The target was a helix-turn-helix domain-containing protein from Betaproteobacteria.

Target sequence: MQALPSDARDVLLQLGQRLRAHRQLHQWTLDEMAERLLCSPATCRALESGKPGTSVGVLAHALWLLGQLDSFASLAPLTSDFAAALTTGRRVRRRAASSQPGVISEHERDF

Starting minibinder sequence: GRTYTIEIAVRKDLGTGEKKLLAQIKFEDASSFDAMQVLITFDKNNNPISIKDLQAPKNLSEKEKEIIKKEAIELFQANQ

Modelled complex:
């Protein structure tokens, strides 16, 4: 069992409870959520229970599925001063290519 | 015309080499509640072997769904 400070355990528990609430808003059973996450129902239950052993990848996938990924992307923000000081390579954002969850392709069609 | 985006998540079964793809399609500015979601299974050679409709907006025809599913398959195959 991974040792965690109680504050971190509380945060994970509350996050799990909010993820369950979001699943319930979509009216998905735990099995239906697991099917969409491509994981076992036991993994979904662990995520919603705030278990610290649940992988970050499963968390990110669940947030993506629930339309809540932007809140995860905002964790540990850099201030504009820190971003300028770090001086990293520039990136070109693409809508049509990704090896990560959320490969994006945009189409307009007249049906 | 109507715009939509296709996003995919893929998991590979290391034992069989099969891959499962969850495709999520959002129309215009619609939320995840109104998304089309499809589960597609590929064999180890990346050929689709099953397709399961999980949800879709009620105003989509079967022809529209088939076009979108084909696009999702092509997106997966282009990223291999």

All structures and binding effects described here were computed, not measured.

## Mutant 1: F33L

In simulations of the complex, the F33L variant was predicted to bind about as favorably as the starting design. F33, in a binder loop, lay against the target's helical residues L25 and H26, and leucine reached the same pair. The aromatic ring therefore looked dispensable as long as a hydrophobic side chain covered the patch. The starting design remained the incumbent.

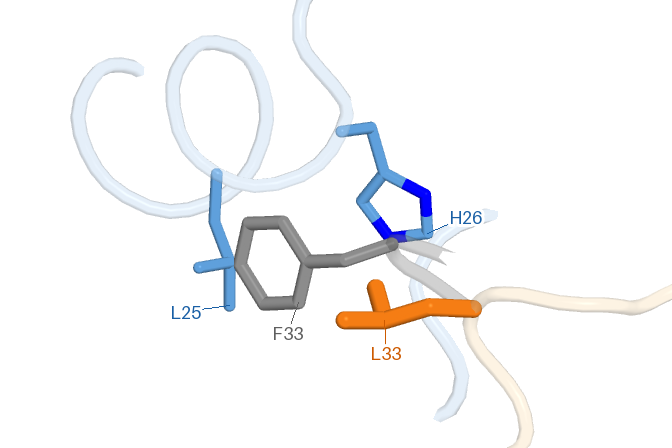
F33L beside target L25 and H26, with the old side chain in gray, the new one in orange and target residues in blue. These views use one predicted model apiece and draw its polar contacts as dashes; the text goes by what most predictions agree on, which may be fewer bonds.

## Mutant 2: Q37H

The modelled interface after Q37H was plausibly more stable. On the binder's third strand, glutamine had hydrogen-bonded to target R36. Histidine kept that bond and also rested against target W28, with a shift in the binding pose. A flat ring that can accept a hydrogen bond probably suited a site bordered by tryptophan and arginine. Q37H was carried forward.

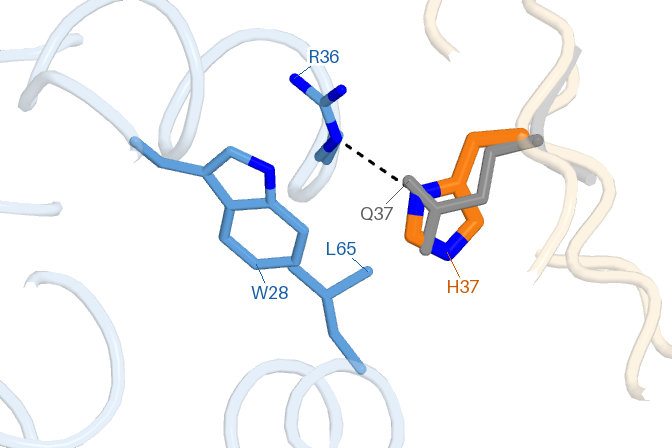
Q37H with target W28, R36 and L65.

## Mutant 3: L22D

L22D was flagged for a large predicted loss of affinity. Leucine on the binder's second strand had nestled against target R36, L38 and W64. With aspartate, the binder could not be placed reliably, so its new contacts were unknown. The likely problem was putting a short, charged group on a mostly greasy surface, where shedding its water would be costly. The incumbent kept L22.

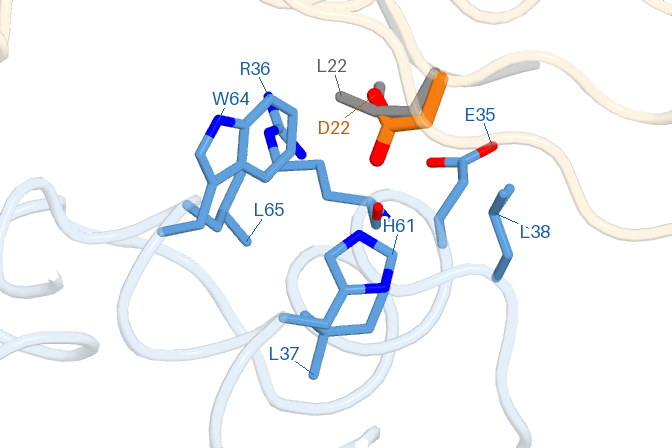
L22D laid onto the earlier design's pose, among target residues including R36, L38 and W64.

## Mutant 4: F33L with H37 in place

Tried again on the Q37H incumbent, F33L seemed to leave predicted affinity intact. The pose moved this time, but leucine still covered target L25 and H26 as phenylalanine had. That supported the idea that either hydrophobic side chain could serve in this loop. The swap was not kept.

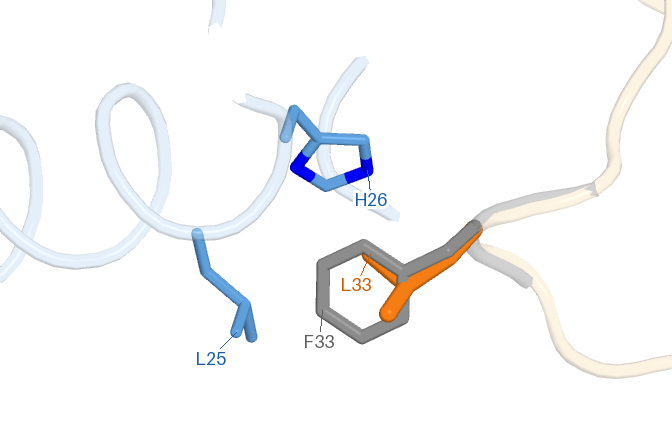
F33L near target L25 and H26, with the old binder laid onto the new pose.

## Mutant 5: I8Y

In the I8Y variant, the computed interaction with the target was strengthened. Position 8 lay on the binder's first strand, which had paired with a target strand in the starting model. The incumbent's isoleucine only grazed target W64, and tyrosine did no more, while binder A9 lost its contact with that tryptophan. These contacts did not explain the gain. The incumbent became I8Y/Q37H.

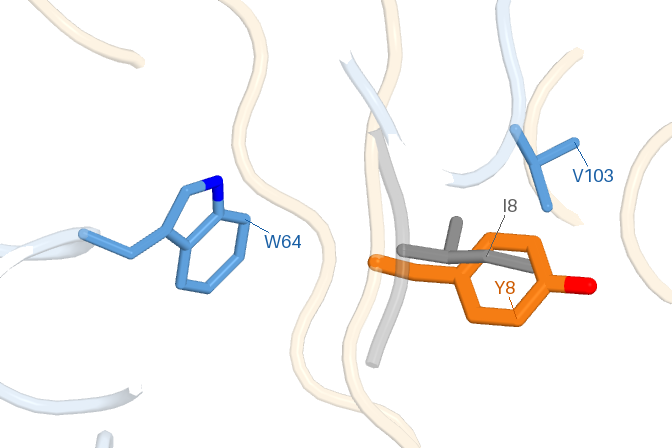
I8Y near target W64 and V103, with the old binder superimposed on the new pose.

## Mutant 6: R11K

In the modelled complex, the R11K variant bound about as well as the incumbent. Arginine on the binder's first strand had leaned on target L38 and hydrogen-bonded to its backbone. Lysine did both, presumably because it also offers a long aliphatic stem ending in a hydrogen-bond donor. R11 stayed.

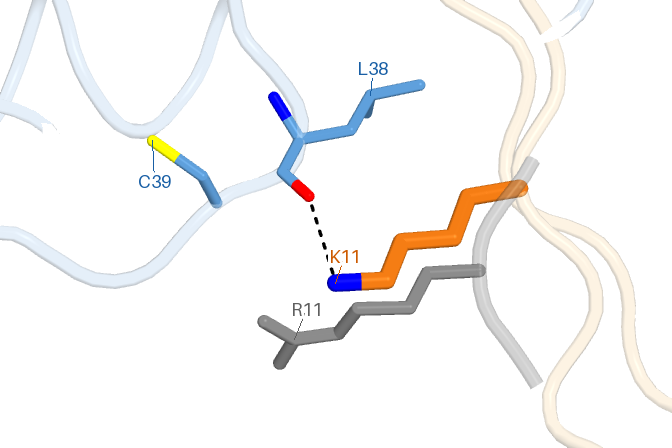
R11K beside target L38 and C39.

## Mutant 7: K63S

After K63S, the predicted interface was plausibly as stable as before. Neither lysine nor serine at this position in the binder's helix made lasting contact with the target. Although the pose shifted, removing the charge apparently cost nothing the interface depended on. The incumbent was unchanged.

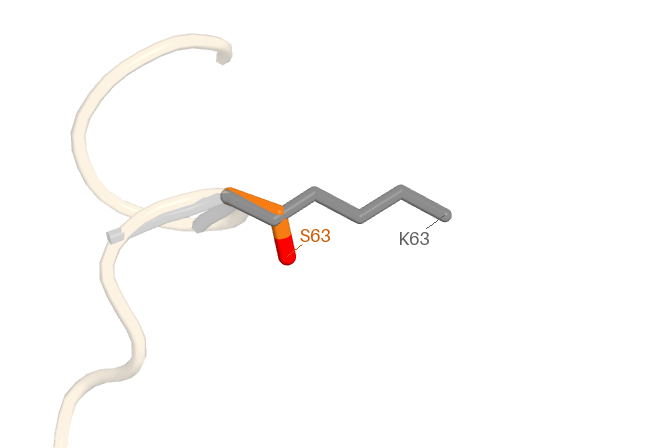
K63S with the old binder laid onto the new pose and no target residue close enough to draw.

## Mutant 8: L54E

The flag on L54E was a steep drop in predicted affinity. Leucine on the binder's fourth strand had lain across target E35 and R36. In a shifted pose, glutamate formed a salt bridge with R36 but also brought its negative charge close to E35. Repulsion and the loss of nonpolar packing probably outweighed the new bridge, since even charged residues have carbon stems that a leucine can cover. L54 was retained.

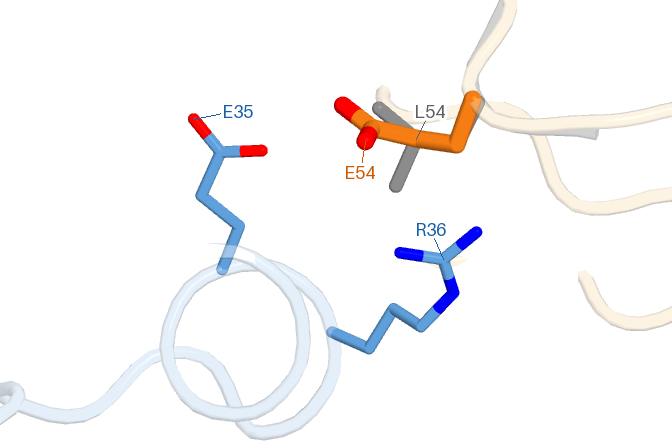
L54E next to target E35 and R36.

## Mutant 9: L39V

L39V appeared to make little difference to computed affinity. Leucine on the binder's third strand had only brushed target E35 and L38, whereas valine settled against L38. Elsewhere, binder S32 lost its hydrogen bonds to target H26 and the L66 backbone. The changes may have offset each other, or neither may have mattered much. The swap was set aside.

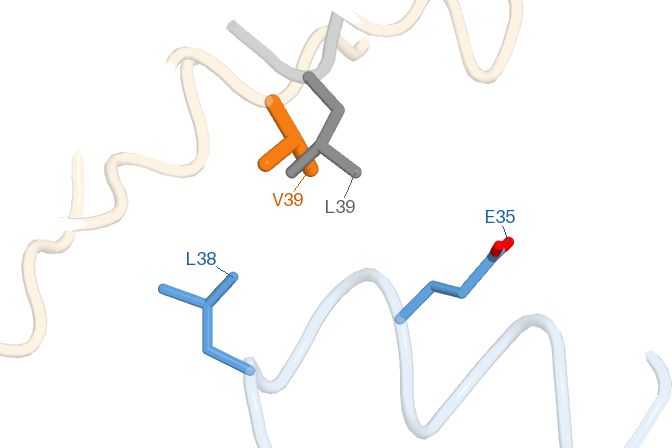
L39V with target E35 and L38.

## Mutant 10: E71N

In the E71N variant, the modelled interaction was preserved, though the pose moved. E71, in the binder's helix, had formed a salt bridge with target R109 in the starting model, but it had no persistent target contact in the incumbent. Asparagine had none either, which suggested that the charge was not essential in this background. E71 stayed.

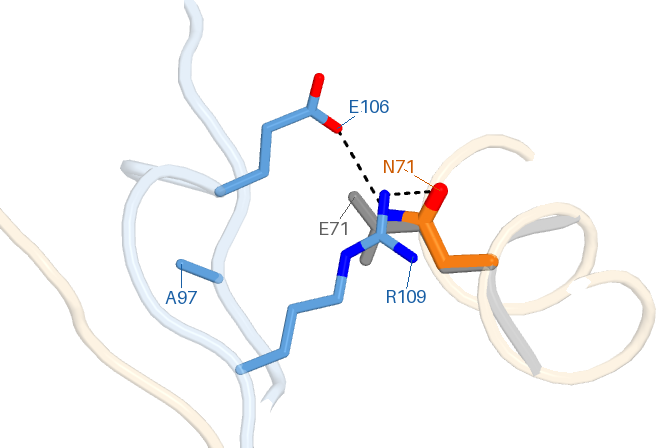
E71N with target A97, E106 and R109, the old binder overlaid on the new pose.

## Mutant 11: L75I

Simulated with the target, the L75I variant was expected to bind roughly as favorably as the incumbent. Leucine in the binder's helix had just skimmed target I104, and isoleucine, in an altered pose, found no consistent partner. There was probably too little contact to lose for the change in branching to matter. The swap was dropped.

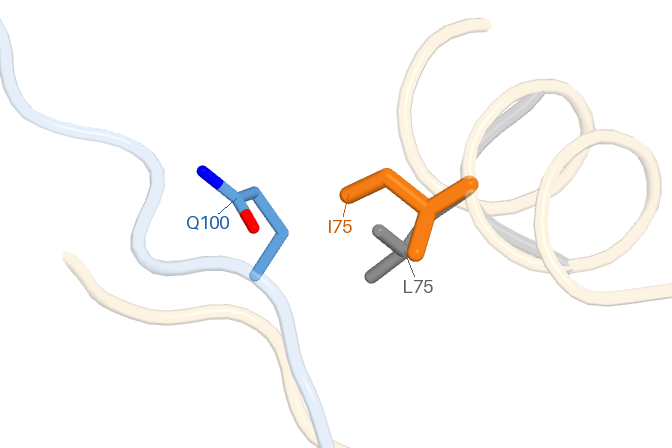
L75I near target Q100, with the old binder laid onto the new pose.

## Mutant 12: S32R

The interface after S32R was predicted to be about as stable as before. Serine, in the binder loop next to F33, had hydrogen-bonded to target H26 and the backbone of L66. Arginine kept only the backbone bond. As the pose shifted, binder A9 came against target W64 and binder E71 against target R109, without a net benefit. The incumbent stood.

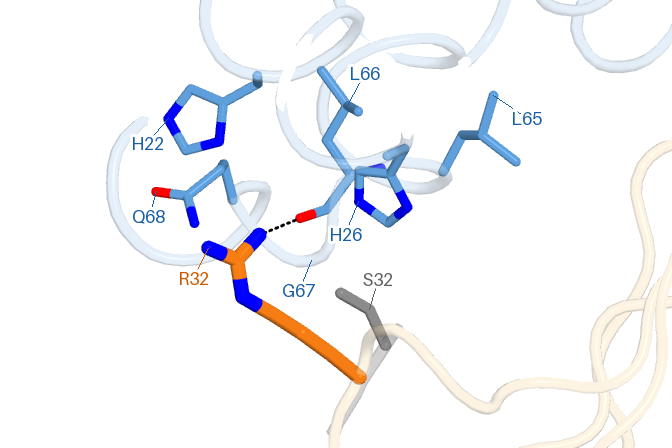
S32R among target residues including H26, L66 and G67.

## Mutant 13: S32F

S32F was flagged as a possible no-op for predicted affinity. Phenylalanine traded the serine's hydrogen bonds for packing against the same target residues, H26 and L66. Binder Y4 also picked up contact with target R109, and binder A9 with target W64. Nonpolar contact could apparently stand in for the polar bonds in this loop, but the exchange was even and was not adopted.

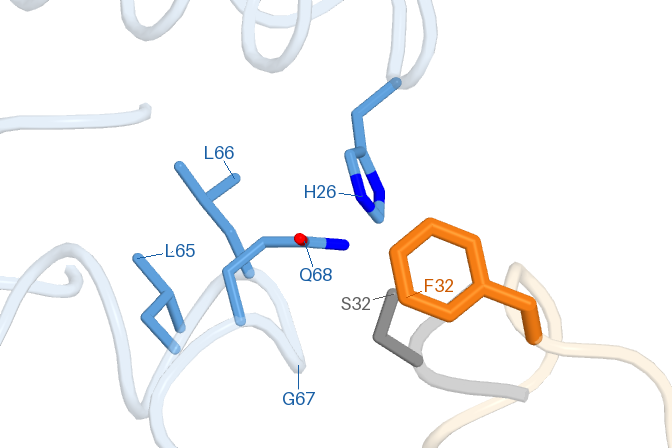
S32F with target H26, L65, L66, G67 and Q68.

## Mutant 14: Y4T

Y4T seemed to leave modelled affinity where it was. In the starting design, this tyrosine on the binder's first strand had touched target H107, R109 and F111. In the incumbent it held no stable contact, and neither did threonine. The large ring thus appeared replaceable here, perhaps helped by how well threonine suits a strand. Y4 remained.

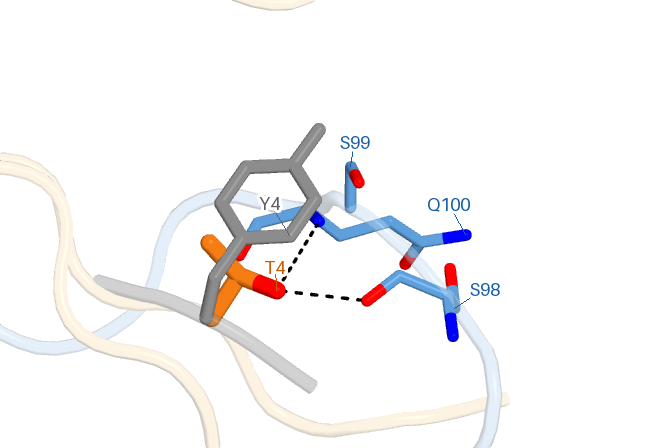
Y4T near target S98, S99 and Q100, with the old binder superimposed on the new pose.

## Mutant 15: N79S

In the N79S variant, the predicted interaction held steady. Neither side chain at this helical position near the binder's C-terminus engaged the target consistently, which fit the neutral result. Binder E7 gained contact with target I104 without any evident advantage, and the incumbent carried on.

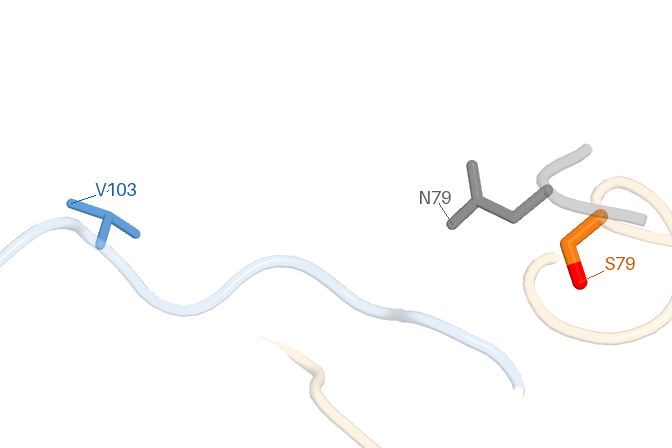
N79S near target V103.

## Mutant 16: Q24F

In simulations of the complex, the Q24F variant was predicted to bind less favorably than the incumbent. Glutamine on the binder's second strand had both rested on target W64 and hydrogen-bonded to its backbone. Phenylalanine kept the packing but could not make the bond. Binder L22 also lost contact with target L38, and binder S32 lost its hydrogen bonds to the target. The ring may have left a backbone group unpartnered while disturbing nearby packing. Q24 was kept.

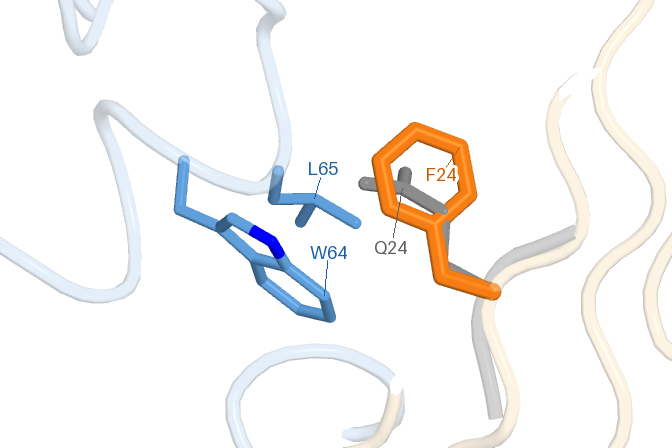
Q24F beside target W64 and L65.

## Mutant 17: H37E

The computed interface after H37E was plausibly far less stable. Like histidine, glutamate on the binder's third strand touched target W28, and it replaced the hydrogen bond to target R36 with a salt bridge. Binder A9 gained contact with target W64 and binder Q24 bonded to the target's L65 backbone, while binder S32 lost its bonds.

Those contacts did not account for so large a drop. One possibility was that a carboxylate beside tryptophan was costly to desolvate, a penalty that neutral glutamine and histidine would largely avoid. H37 stayed.

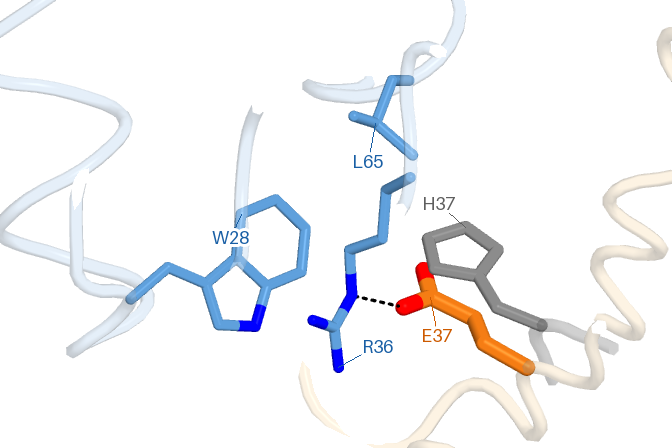
H37E with target W28, R36 and L65.

## Mutant 18: T3I

The prediction flagged T3I for a possible affinity loss. Threonine on the binder's first strand had no regular target partner, whereas isoleucine reached target E108. Binder S32 again lost its bonds to target H26 and L66, but the same loss had been tolerated with L39V, so the contacts left the cause unclear. The incumbent kept T3.

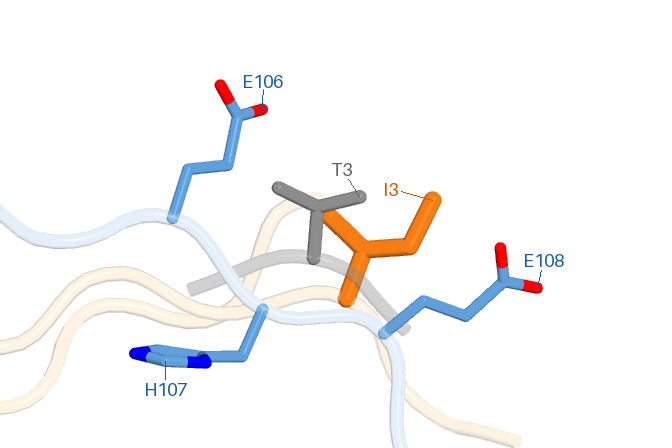
T3I alongside target E106, H107 and E108.

## Mutant 19: S32I

S32I seemed to enhance predicted affinity. The binder loop gave up serine's hydrogen bonds, and isoleucine tucked against target L66 and G67. The pose shifted, bringing binder T3 against target E108 and binder Y4 against target R109 and F111. Since phenylalanine here had been neutral, as had arginine, hydrophobicity alone was an unlikely explanation. A compact, branched shape may have fit better, or helped seat the first strand. S32I was carried forward.

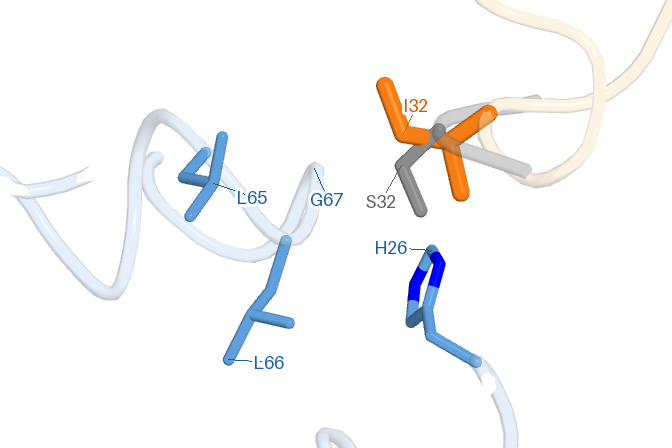
S32I with target H26, L65, L66 and G67.

## The resulting design and what the predictions favored

The best design overall was I8Y/S32I/Q37H, which was predicted to bind far better than the start and had a confidently modelled interface.

Final sequence: GRTYTIEYAVRKDLGTGEKKLLAQIKFEDASIFDAMHVLITFDKNNNPISIKDLQAPKNLSEKEKEIIKKEAIELFQANQ

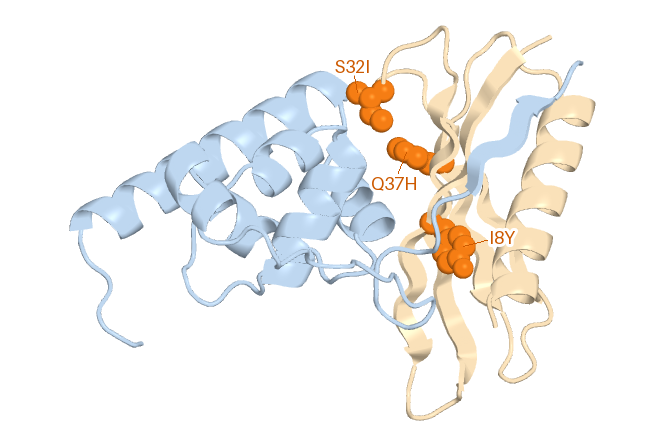
The whole final complex, with the target in pale blue, the binder in pale orange and the I8Y/S32I/Q37H side chains as orange spheres.

In the final model, binder R2, Y4, I6 and Y8 made backbone hydrogen bonds with target R109, H107, S105 and G102, respectively. Along this paired strand, the predictions favored tyrosine at 8 and threonine at 3 over isoleucine, for reasons the contacts did not settle.

Against the target's helical region, they favored leucine at binder position 22 to cover target R36, L38 and W64, and at 54 to cover target E35 and R36. Binder positions 24 and 37 did best with side chains that could both pack and hydrogen-bond: glutamine against target W64, and histidine against target W28 and R36. In the binder loop, isoleucine was preferred at 32, while phenylalanine or leucine served at 33. The single swaps tried at binder positions 4, 11, 39, 63, 71, 75 and 79 made little difference.

The predictions argued against phenylalanine at binder position 24 and, most strongly, against acidic residues at 22, 37 and 54. All three of those positions touched target R36, yet each acidic swap sharply reduced predicted binding, even where a salt bridge formed. Around that arginine, the models favored nonpolar packing and neutral hydrogen bonding.